# An antibody Fv against an I42 family protease inhibitor

The starting design is an antibody Fv that sits across strands and nearby loops of a protease inhibitor I42 family protein from a Sphingobacteriaceae bacterium. All structures and outcomes here are computed predictions, not laboratory measurements.

Target: MKNLFFIVALFLASCSYQTIKVNDAQPCKVKLNKKFRINLPEDHRTGYTWQLNDEYDKSLLDRMNTVWEGNDNGVYFYFTAVKPGITILNFTSRNYNDINSIKEITIKVSED

Starting design: VH: QVQLQQPGAELVQPGTSVRLSCKASGYSFNLYYLHWVKQRPGQGLEWIGEIVSSYDHANYNEKFKTKATLTVDKSSSTAYMQLSSLTSEDSAVYYCTRRALSTRALDYWGQGTLVTVSA VL: DIQMTQSPASLSASVGETVTITCRASGNVDLFLAWYQQKQGKSPQLLVYNANTLADGVPSRFSGSESGTQYSLKINSLQPEDFGSYYCQHSLNGGTTFGSGTKLELK

The two are predicted to dock like this:
């Protein structure tokens, strides 16, 4: 039981997603057919949450789920890169109609 | 339908200021950067600056940093550019244009305002 | 501080000819290069974005390409409505730069 759990955890860690932070150098390079995630700071005590604008190039990226990992870890947006190219992801930090911030993350999908 | 409506012309005197308007419709005004571009008669396009409509954040071409001031009025979906201390060098057509969210391309353009600075 | 060198400054051609206009960037623009058409007395209109992608409604006789830091706009089989001015544009690090323009005139 412990050895199987440990092997599964190691396998999951070796298959972990590439994580992109808002302050990483842009364009953020990702590989075709690989999964990645974008992490944004999100503390629910502030009342602001991040929303992804849906006008990015959906032919390049398949959007997966979005997971909030608590006030200290923030929110994760998951994607699969499916076609080479470049697009901009636009995130808006909102509390209803009150916009606190806009973040743009440029994703370059390459075959290499 | 995306539209950027600009007045056709402004006749102004040297040394004064003018405020140009750009009224947006047909899209979520507060989510898009709006850019301003200068074109003197017979000349090319010259970028002035950009403003994020959601919270009035502007970036400027260094050449225009003291000439132009960009603002927005979110309630009327209108962007403004004030040009100060007008000279004959400021006589030009001024365009407002919208930046696409997924690219950095300028996908919709106003018809431009012709500013004429004369005594 | 990327400079855009656009050439030629002017070009005379006949209907039916194929023409190419170039922009050379002084550094890497990461495919954030666009092409615009401006007919006399009109606003610019987007033709190509991301170096090689046609904007909606642009005829397929237009194409964009890149090789290193050189970007090209090709117009196959010119039509009467294609005459006017053409500008390249890049945007990087919160700034925007236009090329100097190419005036395409009827021969």
């Amino acid at each position: 039981m412990k050895n199987l759990f440990f092997i599964v955890a190691l396998f999951l860690a070796s298959c972990s997603y590439q994580t992109i932070k808002v302050n990483d150098a842009q364009p953020c390079k990702v590989k075709l057919n690989k999964k990645f995630r974008i992490n944004l700071p999100e503390d629910h005590r502030t009342g602001y949450t991040w929303q992804l604008n849906d006008e990015y190039d959906k032919s390049l990226l398949d959007r997966m789920n979005t997971v909030w990992e608590g006030n200290d870890n923030g929110v994760y947006f998951y994607f699969t890169a499916v076609k080479p190219g470049i697009t901009i992801l636009n995130f808006t930090s909102r509390n209803y109609n009150d916009i606190n911030s806009i973040k743009e993350i440029t994703i370059k999908v390459s075959e290499d | 339908q995306v539209q950027l409506q600009q007045p056709g012309a402004e006749l102004v005197q040297p040394g004064t200021s003018v405020r140009l308007s750009c009224k947006a419709s047909g899209y979520s005004f507060n989510l898009y950067y709006l850019h301003w571009v200068k074109q003197r008669p017979g000349q090319g396009l010259e970028w002035i600056g950009e403003i994020v409509s959601s919270y009035d954040h502007a970036n400027y071409n260094e050449k225009f940093k003291t000439k132009a001031t960009l603002t927005v009025d979110k309630s009327s979906s209108t962007a403004y550019m004030q040009l100060s201390s007008l000279t004959s060098e400021d006589s030009a057509v001024y365009y407002c244009t919208r930046r696409a969210l997924s690219t950095r391309a300028l996908d919709y353009w106003g018809q431009g305002t012709l500013v004429t600075v004369s005594a | 501080d990327i400079q855009m060198t656009q050439s030629p400054a002017s070009l005379s051609a006949s209907v039916g000819e194929t023409v190419t206009i170039t922009c050379r960037a002084s550094g890497n623009v990461d495919l954030f290069l666009a092409w615009y058409q401006q007919k006399q007395g009109k606003s610019p209109q987007l033709l190509v974005y991301n170096a090689n992608t046609l904007a909606d409604g642009v005829p397929s006789r237009f194409s964009g390409s890149e090789s290193g830091t050189q970007y090209s706009l090709k117009i196959n089989s010119l039509q009467p409505e294609d005459f006017g001015s053409y500008y390249c544009q890049h945007s990087l690090n919160g700034g925007t730069t236009f090329g100097s323009g190419t005036k395409l005139e009827l021969k």

Numbering is sequential along each chain. Binder residues are marked VH or VL; unmarked residues belong to the target.

In CDR-H3, VH Arg99 forms a salt bridge with Glu104, while VH Ser102 makes a backbone-to-backbone hydrogen bond with Ile88. The other VH loops reach Glu55, Ile99 and Ile102, and VL Phe32 covers Ile86, Ile88 and Thr106. Each design is compared with the best so far, called the working design.

## VH Tyr32Arg, VH Leu101Glu and VL Phe32Trp

VH Tyr32 hydrogen-bonds to Glu55, VH Leu101 rests against Asn53, Glu55 and Asn90, and VL Phe32 covers the Ile88 patch. Are these replacements a help, a hindrance or neither?

Result: A predicted hindrance. VH Arg32 forms a salt bridge with Glu55, VH Glu101 hydrogen-bonds to Asn53, and VL Trp32 keeps the same partners. Placing a carboxylate beside Glu55 may outweigh the gains.

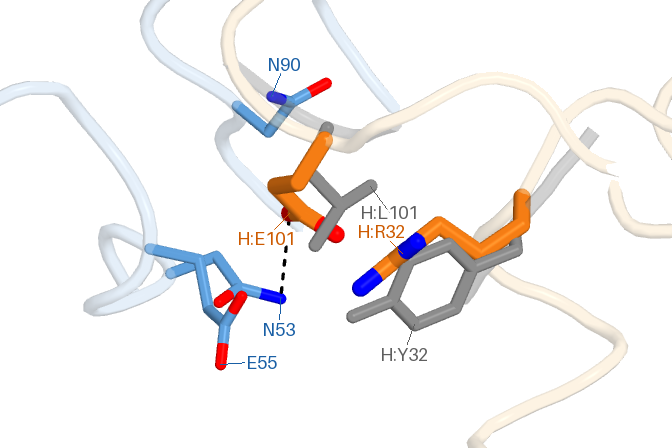
VH Leu101Glu and VH Tyr32Arg near Asn53, Glu55 and Asn90, with old side chains gray, new ones orange and target residues blue. Each close-up shows one of several predicted models, with close polar atoms joined by dashes; a bond that most other predictions lack is treated as absent in the text.

## VH Asn30Asp, Leu31Val and Ser54Gly

VH Asn30 and VH Ser54 lie against Ile99, while VH Leu31 grazes Asn53, Thr92 and Ile99. Should this design bind better or worse?

Result: Better; predicted binding improves, and this becomes the working design. VH Asp30 gains a salt bridge with Arg94, VH Val31 settles against Thr92, and VH Gly54 only brushes Ile99. The new charge pair plausibly helps, though no replacement is tested alone.

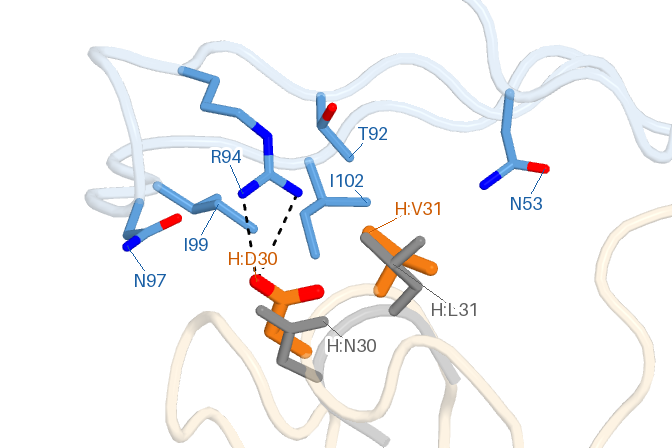
VH Leu31Val and VH Asn30Asp near Thr92, Arg94 and Ile99.

## VH Tyr55Ile and Arg104Phe

VH Tyr55 now contacts Ser101 and Ile102, and VH Arg104 skims Ile88 and Thr106. How would affinity compare after both replacements?

Result: Higher predicted affinity, so both are carried forward. VH Ile55 adds contact with Ile99, and VH Phe104 rests on Ile88. Nonpolar side chains probably suit these isoleucine-rich surfaces.

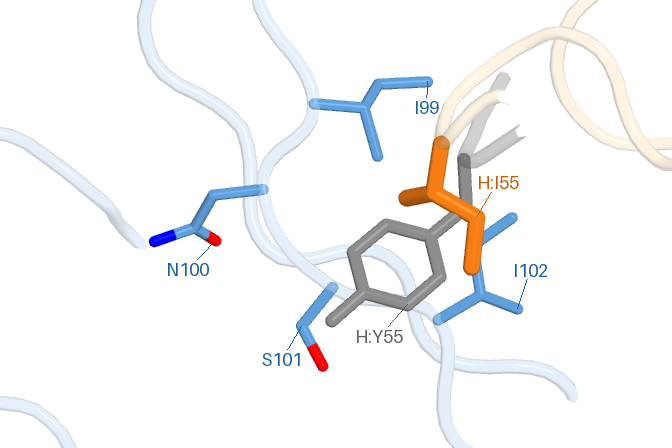
VH Tyr55Ile near Ile99, Ser101 and Ile102.

## VH Asp30Lys, Leu101Ala and Phe104Leu

VH Asp30 pairs with Arg94, VH Leu101 contacts Asn53 and Glu55, and VH Phe104 meets Ile88. What is the consequence for binding?

Result: Reduced binding is predicted. VH Lys30 trades the salt bridge for a hydrogen bond to the Asn97 backbone, VH Ala101 scarcely reaches its neighbours, and VH Leu104 still meets Ile88. Both lost charge pairing and lost packing may contribute.

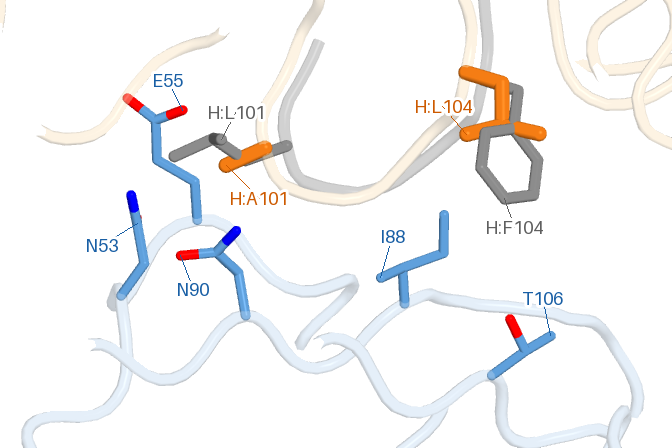
VH Leu101Ala and VH Phe104Leu near Asn53, Glu55 and Ile88.

## VH Tyr33Lys and Ser102Gly

VH Tyr33 grazes Glu104, while VH Ser102 touches Tyr56 and bonds to the Ile88 backbone. Do the replacements raise, lower or preserve binding?

Result: They sharply lower predicted binding. VH Lys33 gains a salt bridge with Glu104, but VH Gly102 loses Tyr56, and VH Ile55 loses Ser101 and Ile102. Glycine keeps the backbone bond but may loosen the loop, and lysine may compete with VH Arg99.

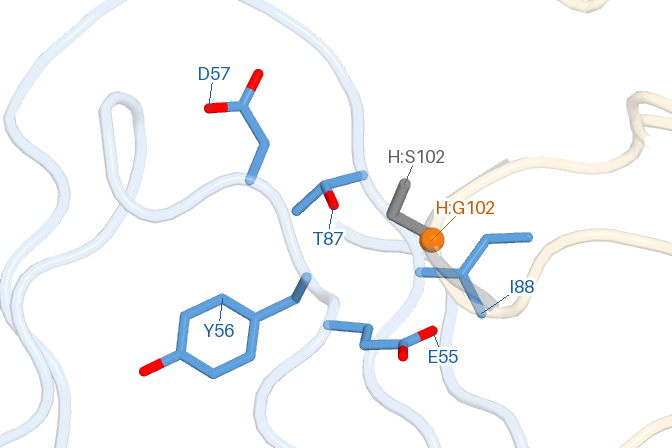
VH Ser102Gly near Tyr56 and Ile88.

## VH Ala58Thr and Ala100Met

Neither alanine touches the target consistently. Is replacing them a help, a hindrance or neither?

Result: A predicted help, and both replacements join the working design. Neither new residue makes a lasting contact, although VH Leu101 regains its packing against Asn90. An effect on loop shape is possible, but direct contacts do not explain the gain.

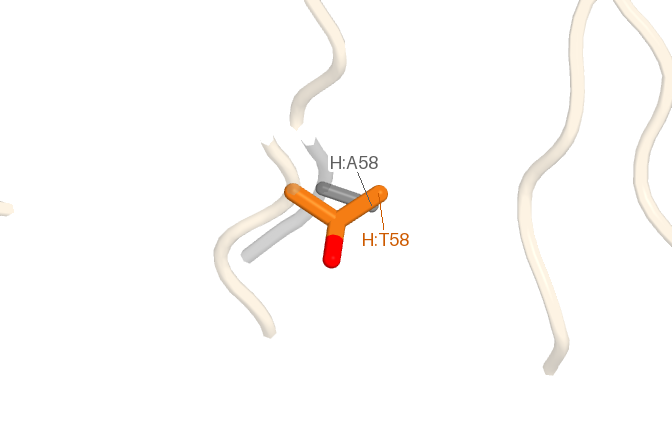
VH Ala58Thr, with no target residue close enough to draw.

## VH Ser102Phe and VL Phe32Ile

VH Ser102 sits against Tyr56, and VL Phe32 spans Ile86, Ile88 and Thr106. Would this design bind better or worse?

Result: Worse; predicted binding drops. VH Phe102 adds contact with Glu55, but VH Leu101 loses Asn53 and Asn90, and VL Ile32 retains only Ile86. The new ring may displace its neighbour, while removing the old one leaves less surface covered.

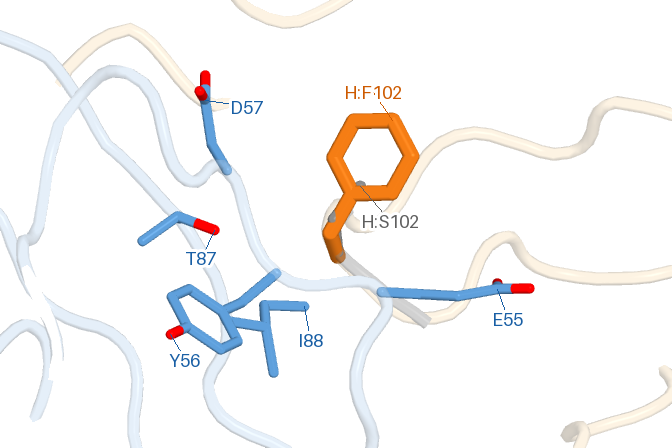
VH Ser102Phe near Glu55, Tyr56 and Ile88.

## VL Ala51Val and Gly95Ser

Neither VL Ala51 nor VL Gly95 has a regular partner on the target. How would affinity compare with both replaced?

Result: Predicted affinity is comparable, and the working design stays. Both positions remain out of steady contact. VL Leu31 gains packing against Ile86, with no evident benefit.

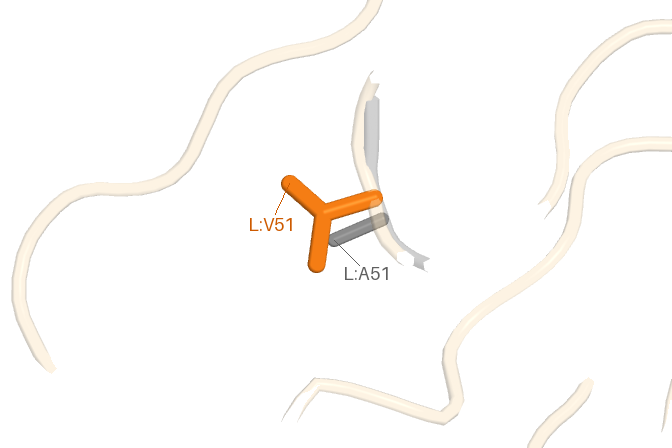
VL Ala51Val, with no target residue near enough to show.

## VH Leu101Val and VL Asn50Gln

VH Leu101 lies against Asn53, Glu55 and Asn90, and VL Asn50 against Ile86. What do these conservative replacements mean for binding?

Result: Reduced binding in the model. VH Val101 keeps the same partners, and VL Gln50 hydrogen-bonds to the Ile86 backbone. The contacts offer no clear explanation, though the shorter valine may fit less snugly.

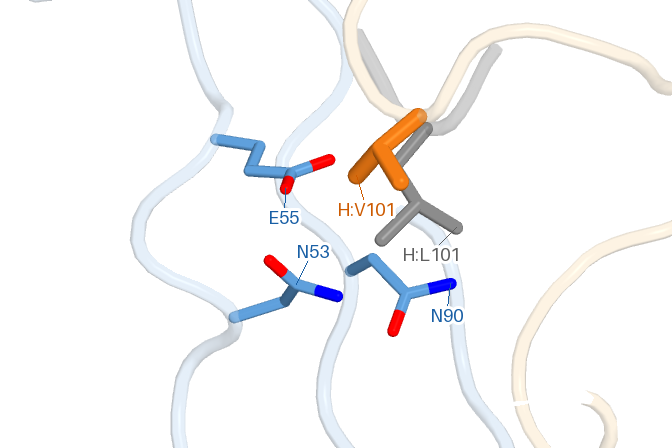
VH Leu101Val near Asn53, Glu55 and Asn90.

## VH Gly54Leu and Ile55Asp

VH Gly54 brushes Ile99, and VH Ile55 rests on Ser101 and Ile102. Does this pair of replacements raise, lower or preserve binding?

Result: It lowers predicted binding. VH Leu54 spreads from Ile99 to Ile102, but VH Asp55 has no stable contact, and VH Asp30 loses both Arg94 and Ile99. Charge probably suits this patch poorly, and the added bulk may shift the neighbouring loop.

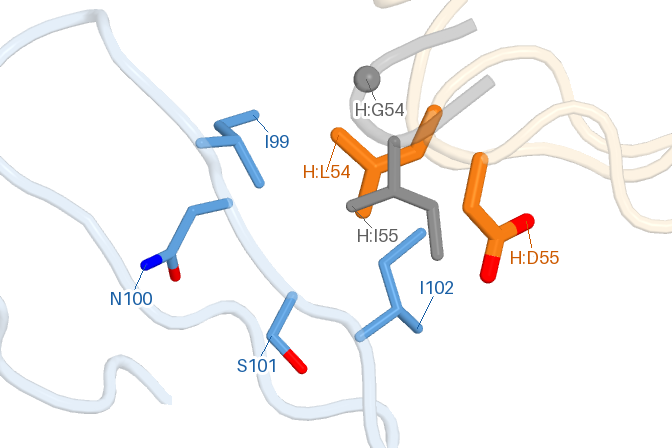
VH Gly54Leu and VH Ile55Asp near Ile99, Asn100, Ser101 and Ile102.

## VH Val52Asp and Thr103Asp

VH Val52 contacts Ile102, while VH Thr103 just reaches Ile88. Are aspartates here a help, a hindrance or neither?

Result: A large predicted hindrance. Both aspartates keep the same neighbours, which puts negative charges beside isoleucines. The likely cost is shedding water without gaining a charged partner, though either site could dominate.

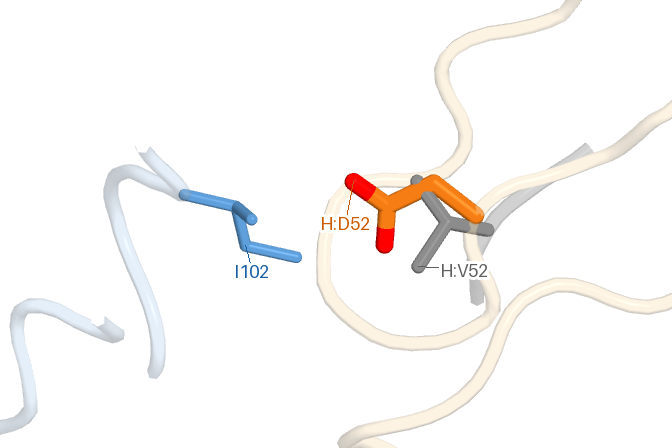
VH Val52Asp beside Ile102.

## VH Ser28Thr, VL Leu31Glu and VL Thr53Ile

VL Leu31 skims Ile86, and the other two residues make no consistent contact. Should this design bind better or worse?

Result: Neither; predicted binding is about the same, and the replacements are not kept. VL Glu31 only grazes Ile86 and Lys108, and the others stay unengaged. These positions appear peripheral.

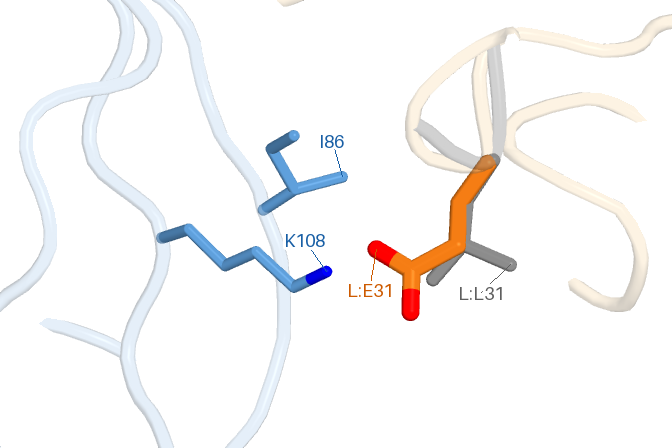
VL Leu31Glu near Ile86 and Lys108.

## VH Phe29Ser and VL Gly94Ser

Neither original residue holds a contact with the target. How would affinity compare with serine at both positions?

Result: Predicted affinity is roughly unchanged, so the working design stands. Hydrogen bonds form from VH Ser29 to Asn53, VH Ser28 to Glu55 and VH Tyr33 to Asn90. VH Tyr32 loses its bond to Glu55, and some packing against Ile99 and Ser101 disappears, so gains and losses may cancel.

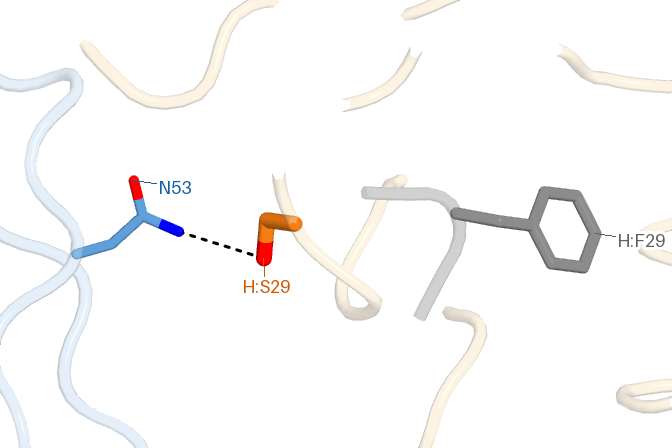
VH Phe29Ser near Asn53, with the old binder laid onto the new pose.

## VH Val52Thr, VH Phe104Pro and VL Leu92Ser

VH Val52 meets Ile102, VH Phe104 meets Ile88, and VL Leu92 has no steady partner. What follows for binding?

Result: Essentially unaltered predicted binding; nothing is carried forward. VH Thr52 keeps Ile102, VH Pro104 hardly reaches Ile88, and VL Ser92 stays clear. Threonine's valine-like shape and a new hydrogen bond from VH Tyr33 to Glu104 may explain the tolerance.

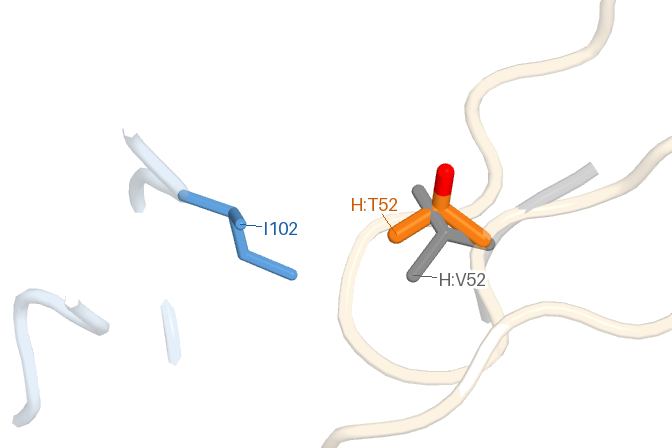
VH Val52Thr beside Ile102.

## VH Gly54Ala and Thr103Asp

VH Gly54 lightly touches Ile99, as VH Thr103 does Ile88. Do these replacements raise, lower or preserve binding?

Result: They lower modelled binding. VH Ala54 contacts Ile99 and Ile102, but VH Asp30 again loses Arg94 and Ile99, while VH Asp103 grazes Ile88. Even a methyl group may disturb the salt bridge, although the added charge could also explain the drop.

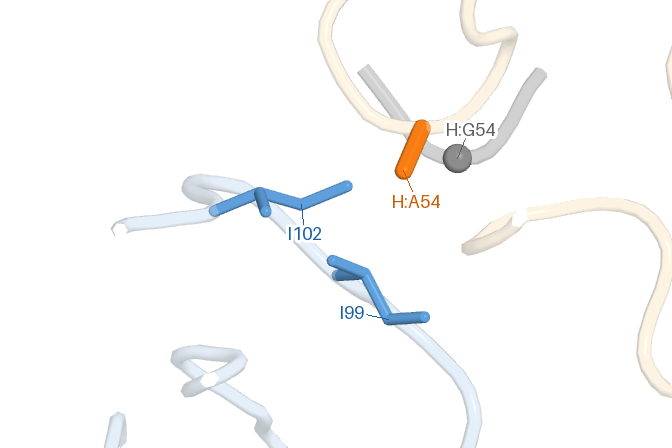
VH Gly54Ala near Ile99 and Ile102.

## VH Gly54Val, Arg99Lys and Leu101Asn

VH Gly54 skims Ile99, VH Arg99 pairs with Glu104, and VH Leu101 contacts Asn53, Glu55 and Asn90. Is this combination a help, a hindrance or neither?

Result: A large hindrance to predicted binding. VH Lys99 keeps the salt bridge, and VH Asn101 hydrogen-bonds to Glu55 and Asn90 but packs only against Asn90. VH Val54 spans Ile99 to Ile102, while VH Asp30 loses Arg94 and VH Ile55 loses Ile102. These losses probably outweigh the new bonds.

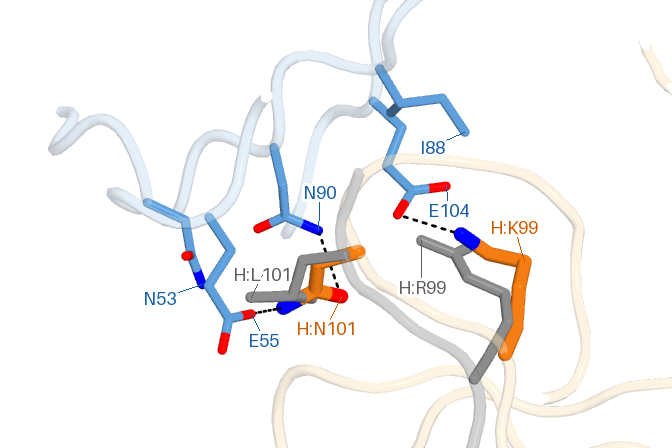
VH Leu101Asn and VH Arg99Lys near Glu55, Asn90 and Glu104.

## The final design and what the target favors

The best design carries VH Asn30Asp, Leu31Val, Ser54Gly, Tyr55Ile, Ala58Thr, Ala100Met and Arg104Phe, with VL unchanged. It is predicted to bind far better than the start, through a confidently modelled interface.

Final design: VH: QVQLQQPGAELVQPGTSVRLSCKASGYSFDVYYLHWVKQRPGQGLEWIGEIVSGIDHTNYNEKFKTKATLTVDKSSSTAYMQLSSLTSEDSAVYYCTRRMLSTFALDYWGQGTLVTVSA VL: DIQMTQSPASLSASVGETVTITCRASGNVDLFLAWYQQKQGKSPQLLVYNANTLADGVPSRFSGSESGTQYSLKINSLQPEDFGSYYCQHSLNGGTTFGSGTKLELK

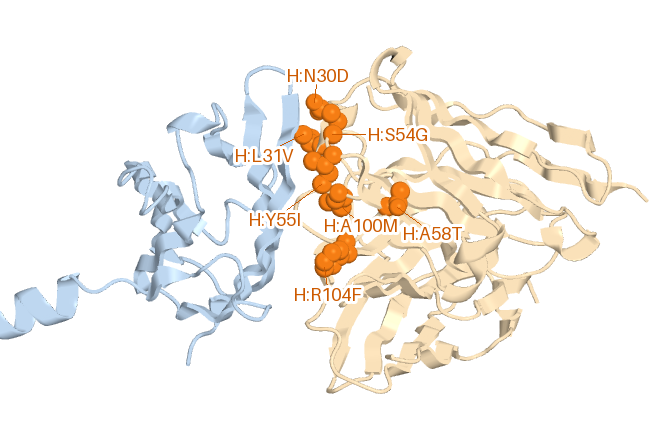
The final complex, with the target pale blue, the binder pale orange and side chains that differ from the start as orange spheres.

Because replacements come in groups, the preference at each position is an inference. On the nonpolar surfaces, the predictions favor uncharged cover: VH Val52 and VH Ile55 against Ile102, and VL Phe32 and VH Phe104 around Ile88. There is some latitude, since a design with VH Thr52 and VH Pro104 holds level.

Among the polar residues, they favor an acid at VH 30 for Arg94, a base at VH 99 for Glu104, and compact VH Val31 against Thr92. They also favor leucine at VH 101 against Asn53, Glu55 and Asn90, and serine at VH 102 beside Tyr56, its backbone bonded to Ile88. VH Thr58 and VH Met100 help as a pair without steady target contact.

The predictions argue against acids at VH 52, 55 or 103, and against replacing VH Leu101 or VH Ser102. They also disfavor enlarging VH Gly54: each design that does so gains local contacts but gives up the salt bridge to Arg94.